# Swapping side chains on a nanobody against a Bacillus protein

The target was a toxoflavin-degrading enzyme domain-containing protein from Bacillus.

Target sequence: MEFRRTDSQSHPNYHFAFNIPNNRFDEVKAWIKDKVVFQTEDGEGEVYFSHIKARSFYFKDPSGNLAEFIARETSPASAERFSIESVLNIGEVNLTAAEVVSTGRKLQRFGIPVRDHSPLREDGFHFMGDYNDGAFLLLGPNGRRWIFSDQHAEFHPLSVIVNGTIRIEADGKGGIDIRRSQPS

Starting nanobody, numbered sequentially along the chain: EVQLVESGGGLVQPGGSLRLSCAASGRLFRIFSMGWYRQAPGKGRELVAGIDAGFDSTGYADSVKGRFTISRDNAKNTLYLQMNSLRPEDTAVYYCAFADFYGDFYDVELADYWGQGTLVTVSS

Computed backbone of the complex, before any changes:
Amino acid sequence: MEFRRTDSQSHPNYHFAFNIPNNRFDEVKAWIKDKVVFQTEDGEGEVYFSHIKARSFYFKDPSGNLAEFIARETSPASAERFSIESVLNIGEVNLTAAEVVSTGRKLQRFGIPVRDHSPLREDGFHFMGDYNDGAFLLLGPNGRRWIFSDQHAEFHPLSVIVNGTIRIEADGKGGIDIRRSQPS
Amino acid sequence: EVQLVESGGGLVQPGGSLRLSCAASGRLFRIFSMGWYRQAPGKGRELVAGIDAGFDSTGYADSVKGRFTISRDNAKNTLYLQMNSLRPEDTAVYYCAFADFYGDFYDVELADYWGQGTLVTVSS
Repeated sequence: MEFRRTDSQSHPNYHFAFNIPNNRFDEVKAWIKDKVVFQTEDGEGEVYFSHIKARSFYFKDPSGNLAEFIARETSPASAERFSIESVLNIGEVNLTAAEVVSTGRKLQRFGIPVRDHSPLREDGFHFMGDYNDGAFLLLGPNGRRWIFSDQHAEFHPLSVIVNGTIRIEADGKGGIDIRRSQPS
Repeated sequence: EVQLVESGGGLVQPGGSLRLSCAASGRLFRIFSMGWYRQAPGKGRELVAGIDAGFDSTGYADSVKGRFTISRDNAKNTLYLQMNSLRPEDTAVYYCAFADFYGDFYDVELADYWGQGTLVTVSS
């Protein structure tokens, strides 16, 4: 999964998460704590998500985006000490759409399912992707608060490539275009 | 990592009121979507009312709209259900349930934490 943000005169904000080795959470948290603006929720600096068996912490990157490191039990362990090269891949990217259900149905037609197979709802927040892949588009409406922050989902330009073949383009106005890359 | 304890159930006459409470132990109360579910004898568990974590918006089953009010107190880590104008068909075990930060917590299969339940009996 690749993502690109725009460098505009407005100050866009994005949310994304990086997968880290399942045995390195405390090491990563200690390593990054003095390098970024660390984020808390009700005074807590981390969270465990029991339904996906994952630990996360959140920080602001230099551009003010809400970034996350997430250690999933299903992710590989690392024998080596953590470095920035130990980040496994992009695990989550927030995708804000004006037409949540229509966008979600389109993603499903391109082979990107709702993780838990629940119904799509216009006011819903949906993890789009296969549970075992550990990589998801976080599909939802404008105005939803991102946890561990006072930031909210907004319409901003975004380009994501899934599996090298599916291009997803947010236009910054709530419109989402999804197409398969064609061979030349 | 979250324990939920319901209270406030009991026997009440038709037309009466009860207030259910769900005390949550643990941390990060505000990140959860929350709901009240009920299960009548011989029936499946159904959603009664819910609060969405992302918008703090509330939703209700059609059978309880205008009679029940869900609310929460983030300082006390407590979820409430005010039940007014109770009817015999409201008789059930009421459960509170919390889900990790989901946009669609109305699906009972997505709840991560459940209370033990509190019995509400509406009878003459």

Nothing here was measured in the lab: all structures and binding effects are computational predictions.

## CDR1 and CDR3

The first mutant paired F29S in CDR1 with Y102L in CDR3, and predicted affinity was far lower. In the parent, F29 only grazed target D42, while Y102 rested against target H51. The mutant could not be placed reliably, leaving no new contacts to show which lost ring mattered.

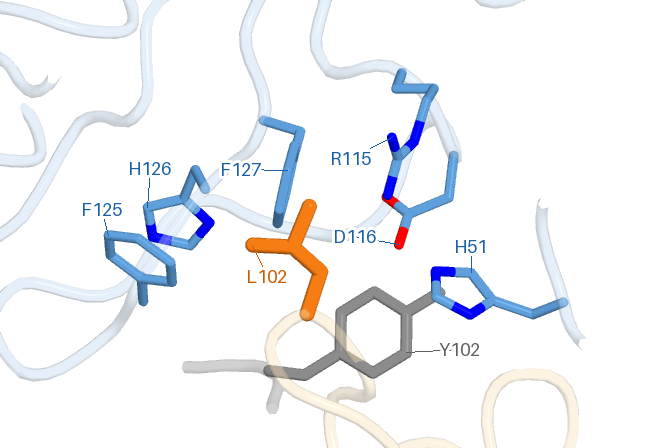
Y102L overlaid on the parent's pose near target H51, R115 and F127, with the old side chain gray, the new one orange and target residues blue. These views use one predicted model apiece and draw its polar contacts as dashes; a bond that most other predictions lack is treated as absent in the text.

R27H, L28F and F101L together left the modelled interface about as good as before. H27 traded a salt bridge with target E44 for a hydrogen bond, F28 kept the leucine's neighbors, and L101 held target F125 and I147 while reaching F127. Binder Y113 lost its hydrogen bond to target S50. Gains and losses may have cancelled, and the parent stayed.

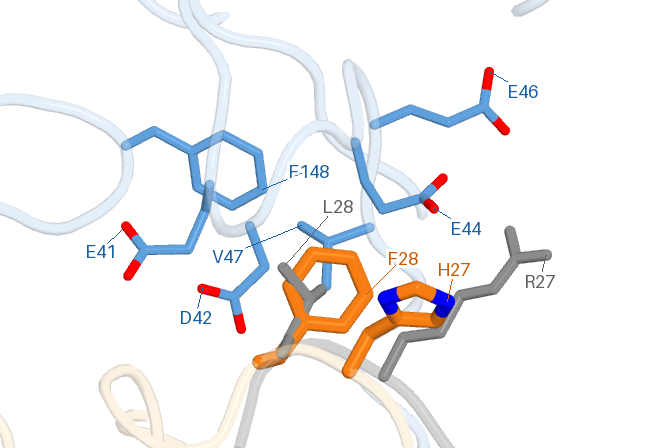
L28F and R27H beside target E41, D42, E44, V47 and F148.

D112E made no real difference in silico and was not kept. The longer acid still lay against target H51 and added a hydrogen bond to S50, without evident benefit.

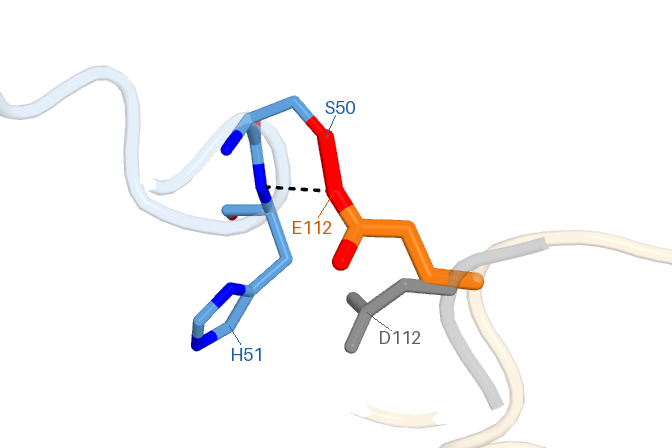
D112E next to target S50 and H51.

A mutant with L28Y, G54S and D104L was less likely to bind, by the model. L28 had nestled among target E41, E44, V47 and F148, G54 had made a backbone hydrogen bond with target R145, and D104 had scarcely met the target. Serine may have strained the glycine's turn, but no dependable pose emerged to check this.

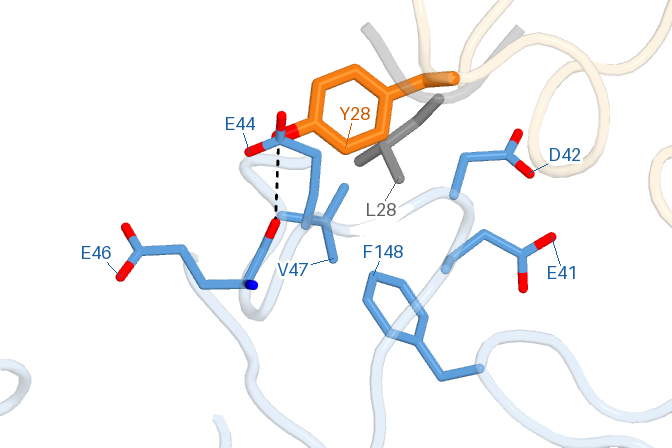
L28Y among target E41, E44, V47 and F148.

## The aromatic patch and its rim

With F101Y, the modelled interface improved. Phenylalanine had touched target F125 and I147; tyrosine kept both and added F49, F127 and L138. Its neighbor, binder Y102, also reached target I70 and R115. The extra hydroxyl seems to have changed how the ring sat, engaging more of this hydrophobic patch. This mutant became the parent.

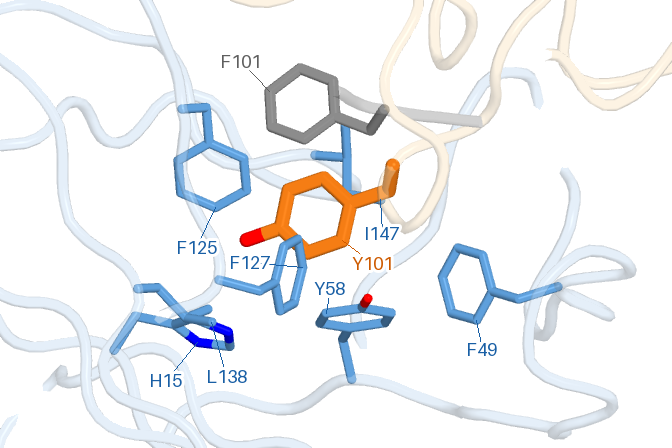
F101Y amid target F49, F125, F127, L138 and I147.

L110D had an essentially neutral predicted effect and was set aside. Leucine had lain against target H51 and D116. Aspartate kept H51 but brought a negative charge close to D116, perhaps offset by a new hydrogen bond from binder S57 to the backbone of target D123.

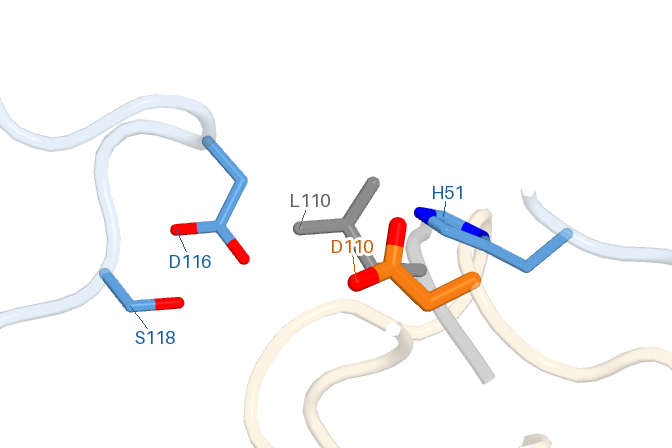
L110D near target H51, D116 and S118.

The pair L28F and Y101R underperformed in silico. F28 again preserved the leucine's packing. R101 formed salt bridges with target E68 and E92 but let go of F125, L138 and I147. Since L28F had appeared in a neutral mutant, arginine was the likelier cause: its ion pairs apparently did not repay the lost hydrophobic contact.

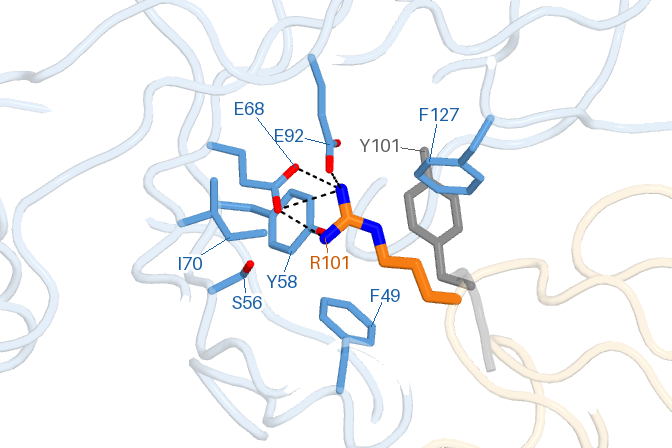
Y101R with target F49, E68, E92 and F127.

## The loop around target R121

Combining L28T, D52R and D104F made the modelled interface deteriorate sharply, with no trustworthy pose. In the parent, binder D52 and D104 had formed salt bridges with target R144 and R121, respectively. Both acids disappeared, and R52 could have repelled R144, though the swaps cannot be judged separately.

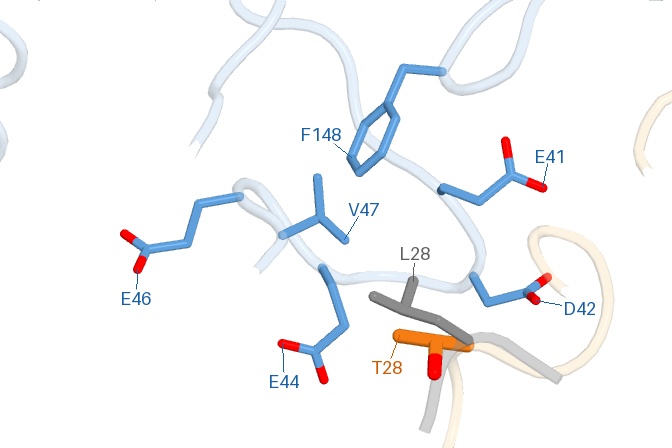
L28T beside target E41, E44, V47 and F148.

Predicted affinity was lower with G103E and Y106F. Glycine had only brushed target H51 and R115; glutamate bonded to both but also approached the like-charged D116. F106 stayed against target R121, while binder Y101 lost target F125. Repulsion or reduced loop flexibility may have outweighed the new bonds.

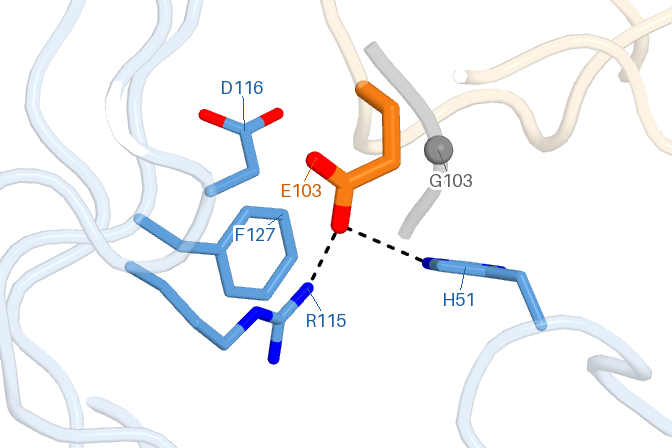
G103E near target H51, R115 and D116.

D104N with D112E outperformed the parent in silico by a wide margin, and both were carried forward. D104 had bonded to target S118 and R121, whereas neutral N104 hydrogen-bonded to D116, a partner an acid would tend to repel. E112 exchanged the aspartate's hold on target H51 for a hydrogen bond to S50. Further away, binder R27 and L28 gained hydrogen bonds to target D42, while D52 and G54 lost their bonds to target R144 and R145. D112E alone had been neutral on an earlier parent, which points to D104N or the combination.

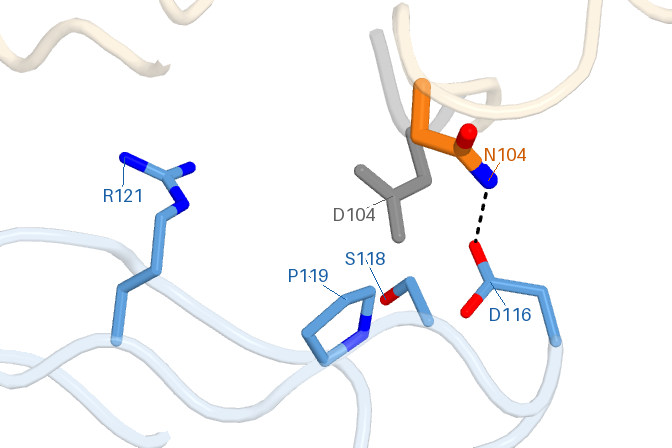
D104N among target D116, S118, P119 and R121.

On this new parent, L110D left predicted affinity about level and was not adopted. Either side chain touched target H51, but aspartate sat near the acidic D116, and binder Y106 lost a hydrogen bond to target R121.

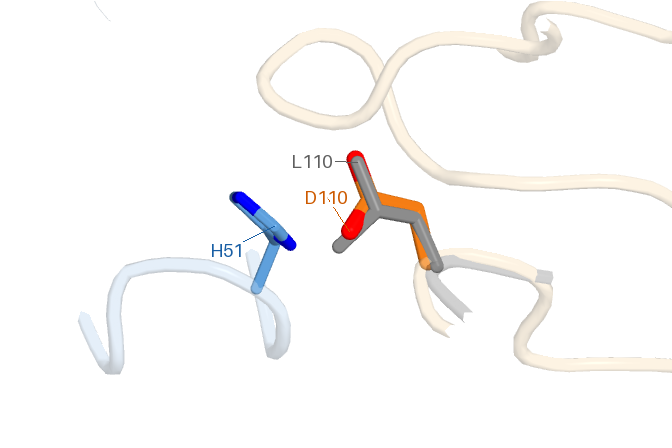
L110D beside target H51.

## The face around target F49

The predicted effect of Y101P was strongly negative. Tyrosine had spanned target F49, F125, F127 and I147 and, in this parent, hydrogen-bonded to R144. Proline retained only F49. It was probably too short to cover the patch, and its rigid backbone may also have bent CDR3.

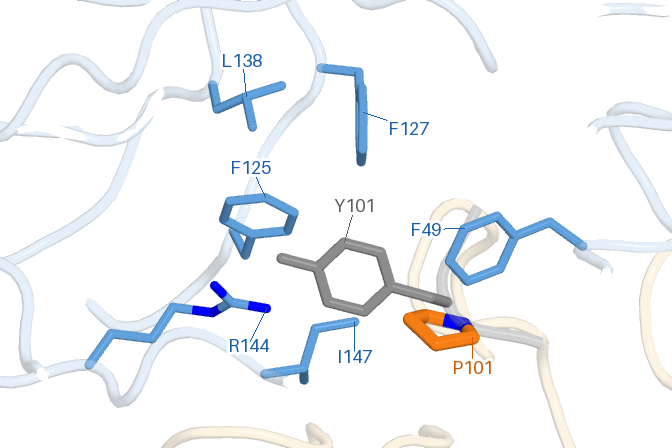
Y101P facing target F49, F125, F127, R144 and I147.

I31Y plus Y101H was much less likely to bind, by the model. I31 had touched target E41 and I147, while Y31 took up F49 and I147. H101 kept only I147, and the nanobody shifted. A smaller, more polar ring may have suited the patch poorly, or Y31 may have competed for the same space.

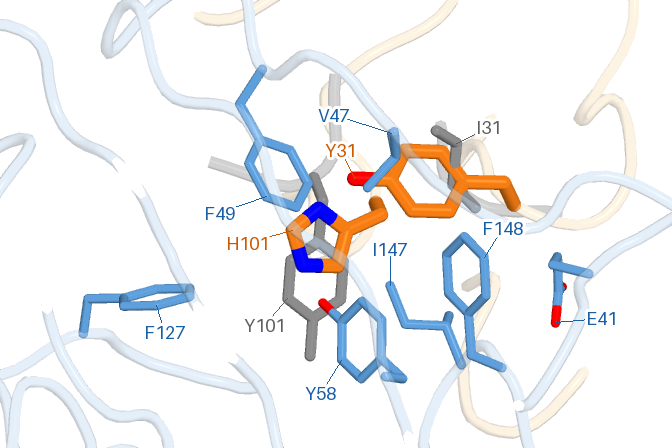
Y101H and I31Y near target E41, F49, F127 and I147.

The modelled interface deteriorated with D100Y. Aspartate had touched target F49 and hydrogen-bonded to S50 and the H51 backbone. Tyrosine kept F49 and S50 but traded the H51 bond for packing. The pose moved and CDR1 lost its hydrogen bonds to target D42, suggesting that the bulky ring fitted only at a cost elsewhere.

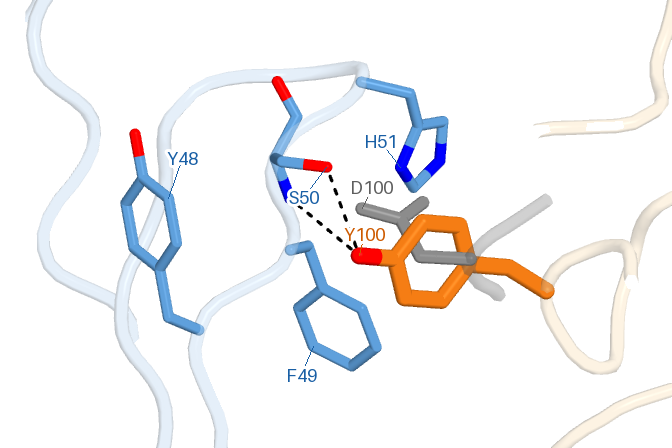
D100Y against target F49, S50 and H51.

## CDR2 and its surroundings

A53P, G59D and L110D together gave higher predicted affinity, and this mutant became the parent. P53 settled against target F125, which alanine had hardly reached. D59 met target R121, where glycine had made no lasting contact, and binder F55 gained target D123. D110 again touched target H51 near D116. Given its neutral showings alone, the CDR2 swaps were the more plausible contributors, perhaps by stiffening the loop and placing an acid near an arginine.

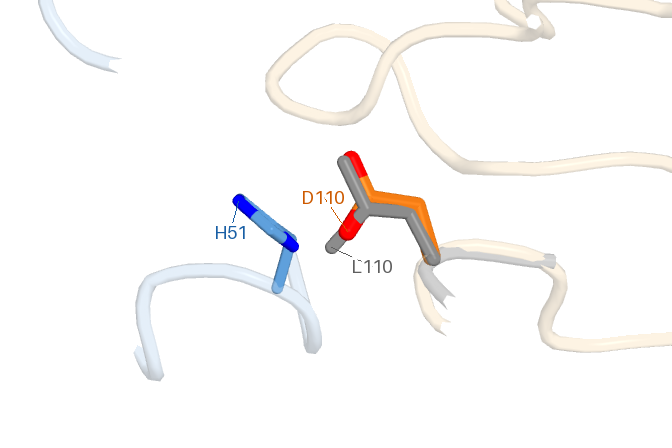
L110D next to target H51.

A mutant carrying R30W and P53Y underperformed in silico. W30 removed a like-charge pairing with target R145 and hydrogen-bonded to E41, while Y53 kept the proline's contact with target F125. Binder Y101 lost its hydrogen bond to target R144, but otherwise the contacts offered little explanation.

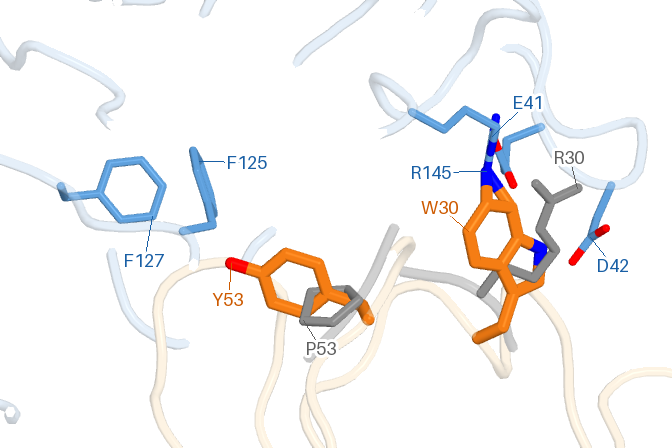
R30W and P53Y near target E41, F125 and R145.

With F55N, S57R and Y102N, predicted affinity was much lower. F55 had covered target D123, P141, G143 and R144; asparagine offered just a hydrogen bond to R144. R57 still touched target D123 but lacked serine's hydrogen bonds to it and to R121. N102 gave up target F49 and E92. The losses in packing and hydrogen bonding probably added up.

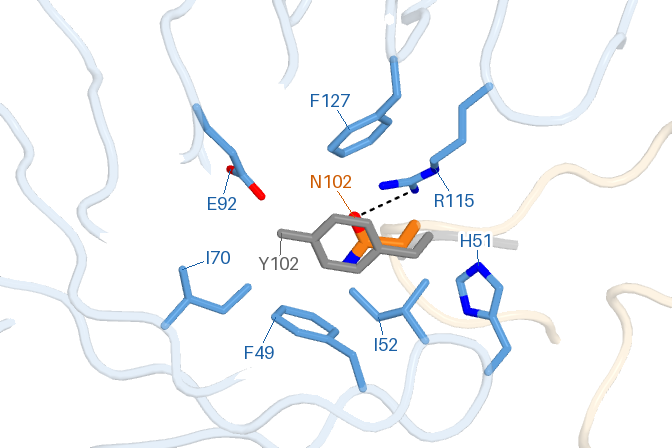
Y102N among target F49, H51, I52, E92, R115 and F127.

F55G with S57L also had a large negative predicted effect. G55 made no stable contact, L57 lay against target R121 and D123 without hydrogen bonds, and the pose shifted. Y102 was unchanged here, so altering these CDR2 positions was enough to do harm, although their separate roles remained unresolved.

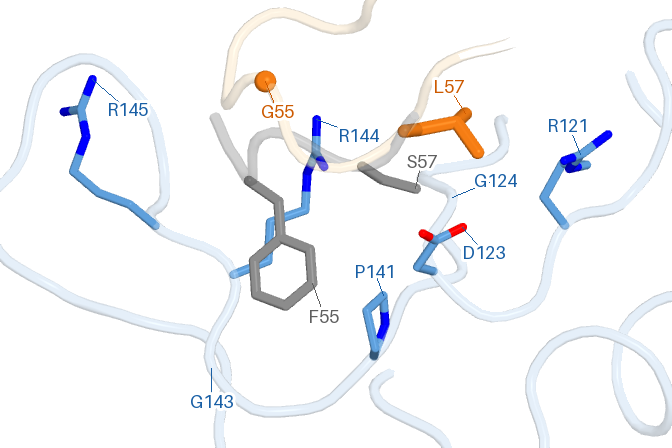
S57L and F55G near target R121, D123, P141, G143 and R144.

## What this target wants

The best design carried A53P, G59D, F101Y, D104N, L110D and D112E. It far outperformed the starting nanobody in silico, with a confidently predicted interface.

Final sequence: EVQLVESGGGLVQPGGSLRLSCAASGRLFRIFSMGWYRQAPGKGRELVAGIDPGFDSTDYADSVKGRFTISRDNAKNTLYLQMNSLRPEDTAVYYCAFADYYGNFYDVEDAEYWGQGTLVTVSS

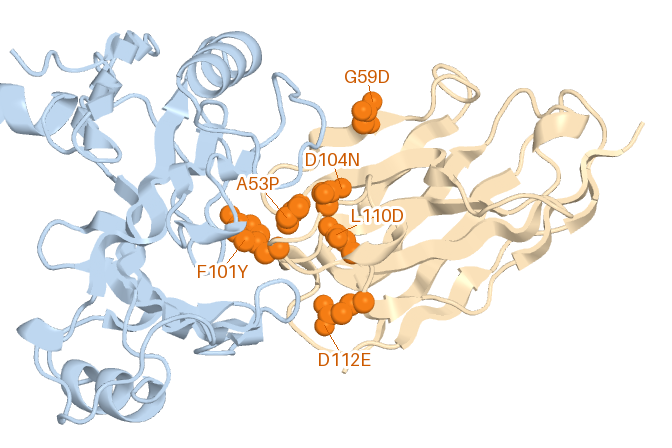
The final complex, with the target pale blue, the binder pale orange and side chains that differ from the start as orange spheres.

The predictions favor a hydrophobic center with a carefully matched polar rim. The clearest preference was for tyrosine at binder position 101, covering target F49, F125, F127 and I147. In CDR3 they also favor a compact acid at 100 for target S50 and H51, Y102 beside it, and a neutral hydrogen-bond donor at 104 for target D116. Positions 110 and 112 were more forgiving.

In CDR2, the favored set was P53 on target F125, an aromatic at 55 over target P141 to R144, a small hydroxyl at 57 for target D123, and an acid at 59 near target R121. These preferences came from combined swaps and are less certain. In CDR1, leucine or phenylalanine at 28 packed against target E41, E44 and V47.

The models argue against proline or arginine at 101, a bulky ring at 100, and replacing F55 and S57 together. They also caution against chasing salt bridges: mutants that gained them at 101 or 103 while losing hydrophobic packing had lower predicted affinity.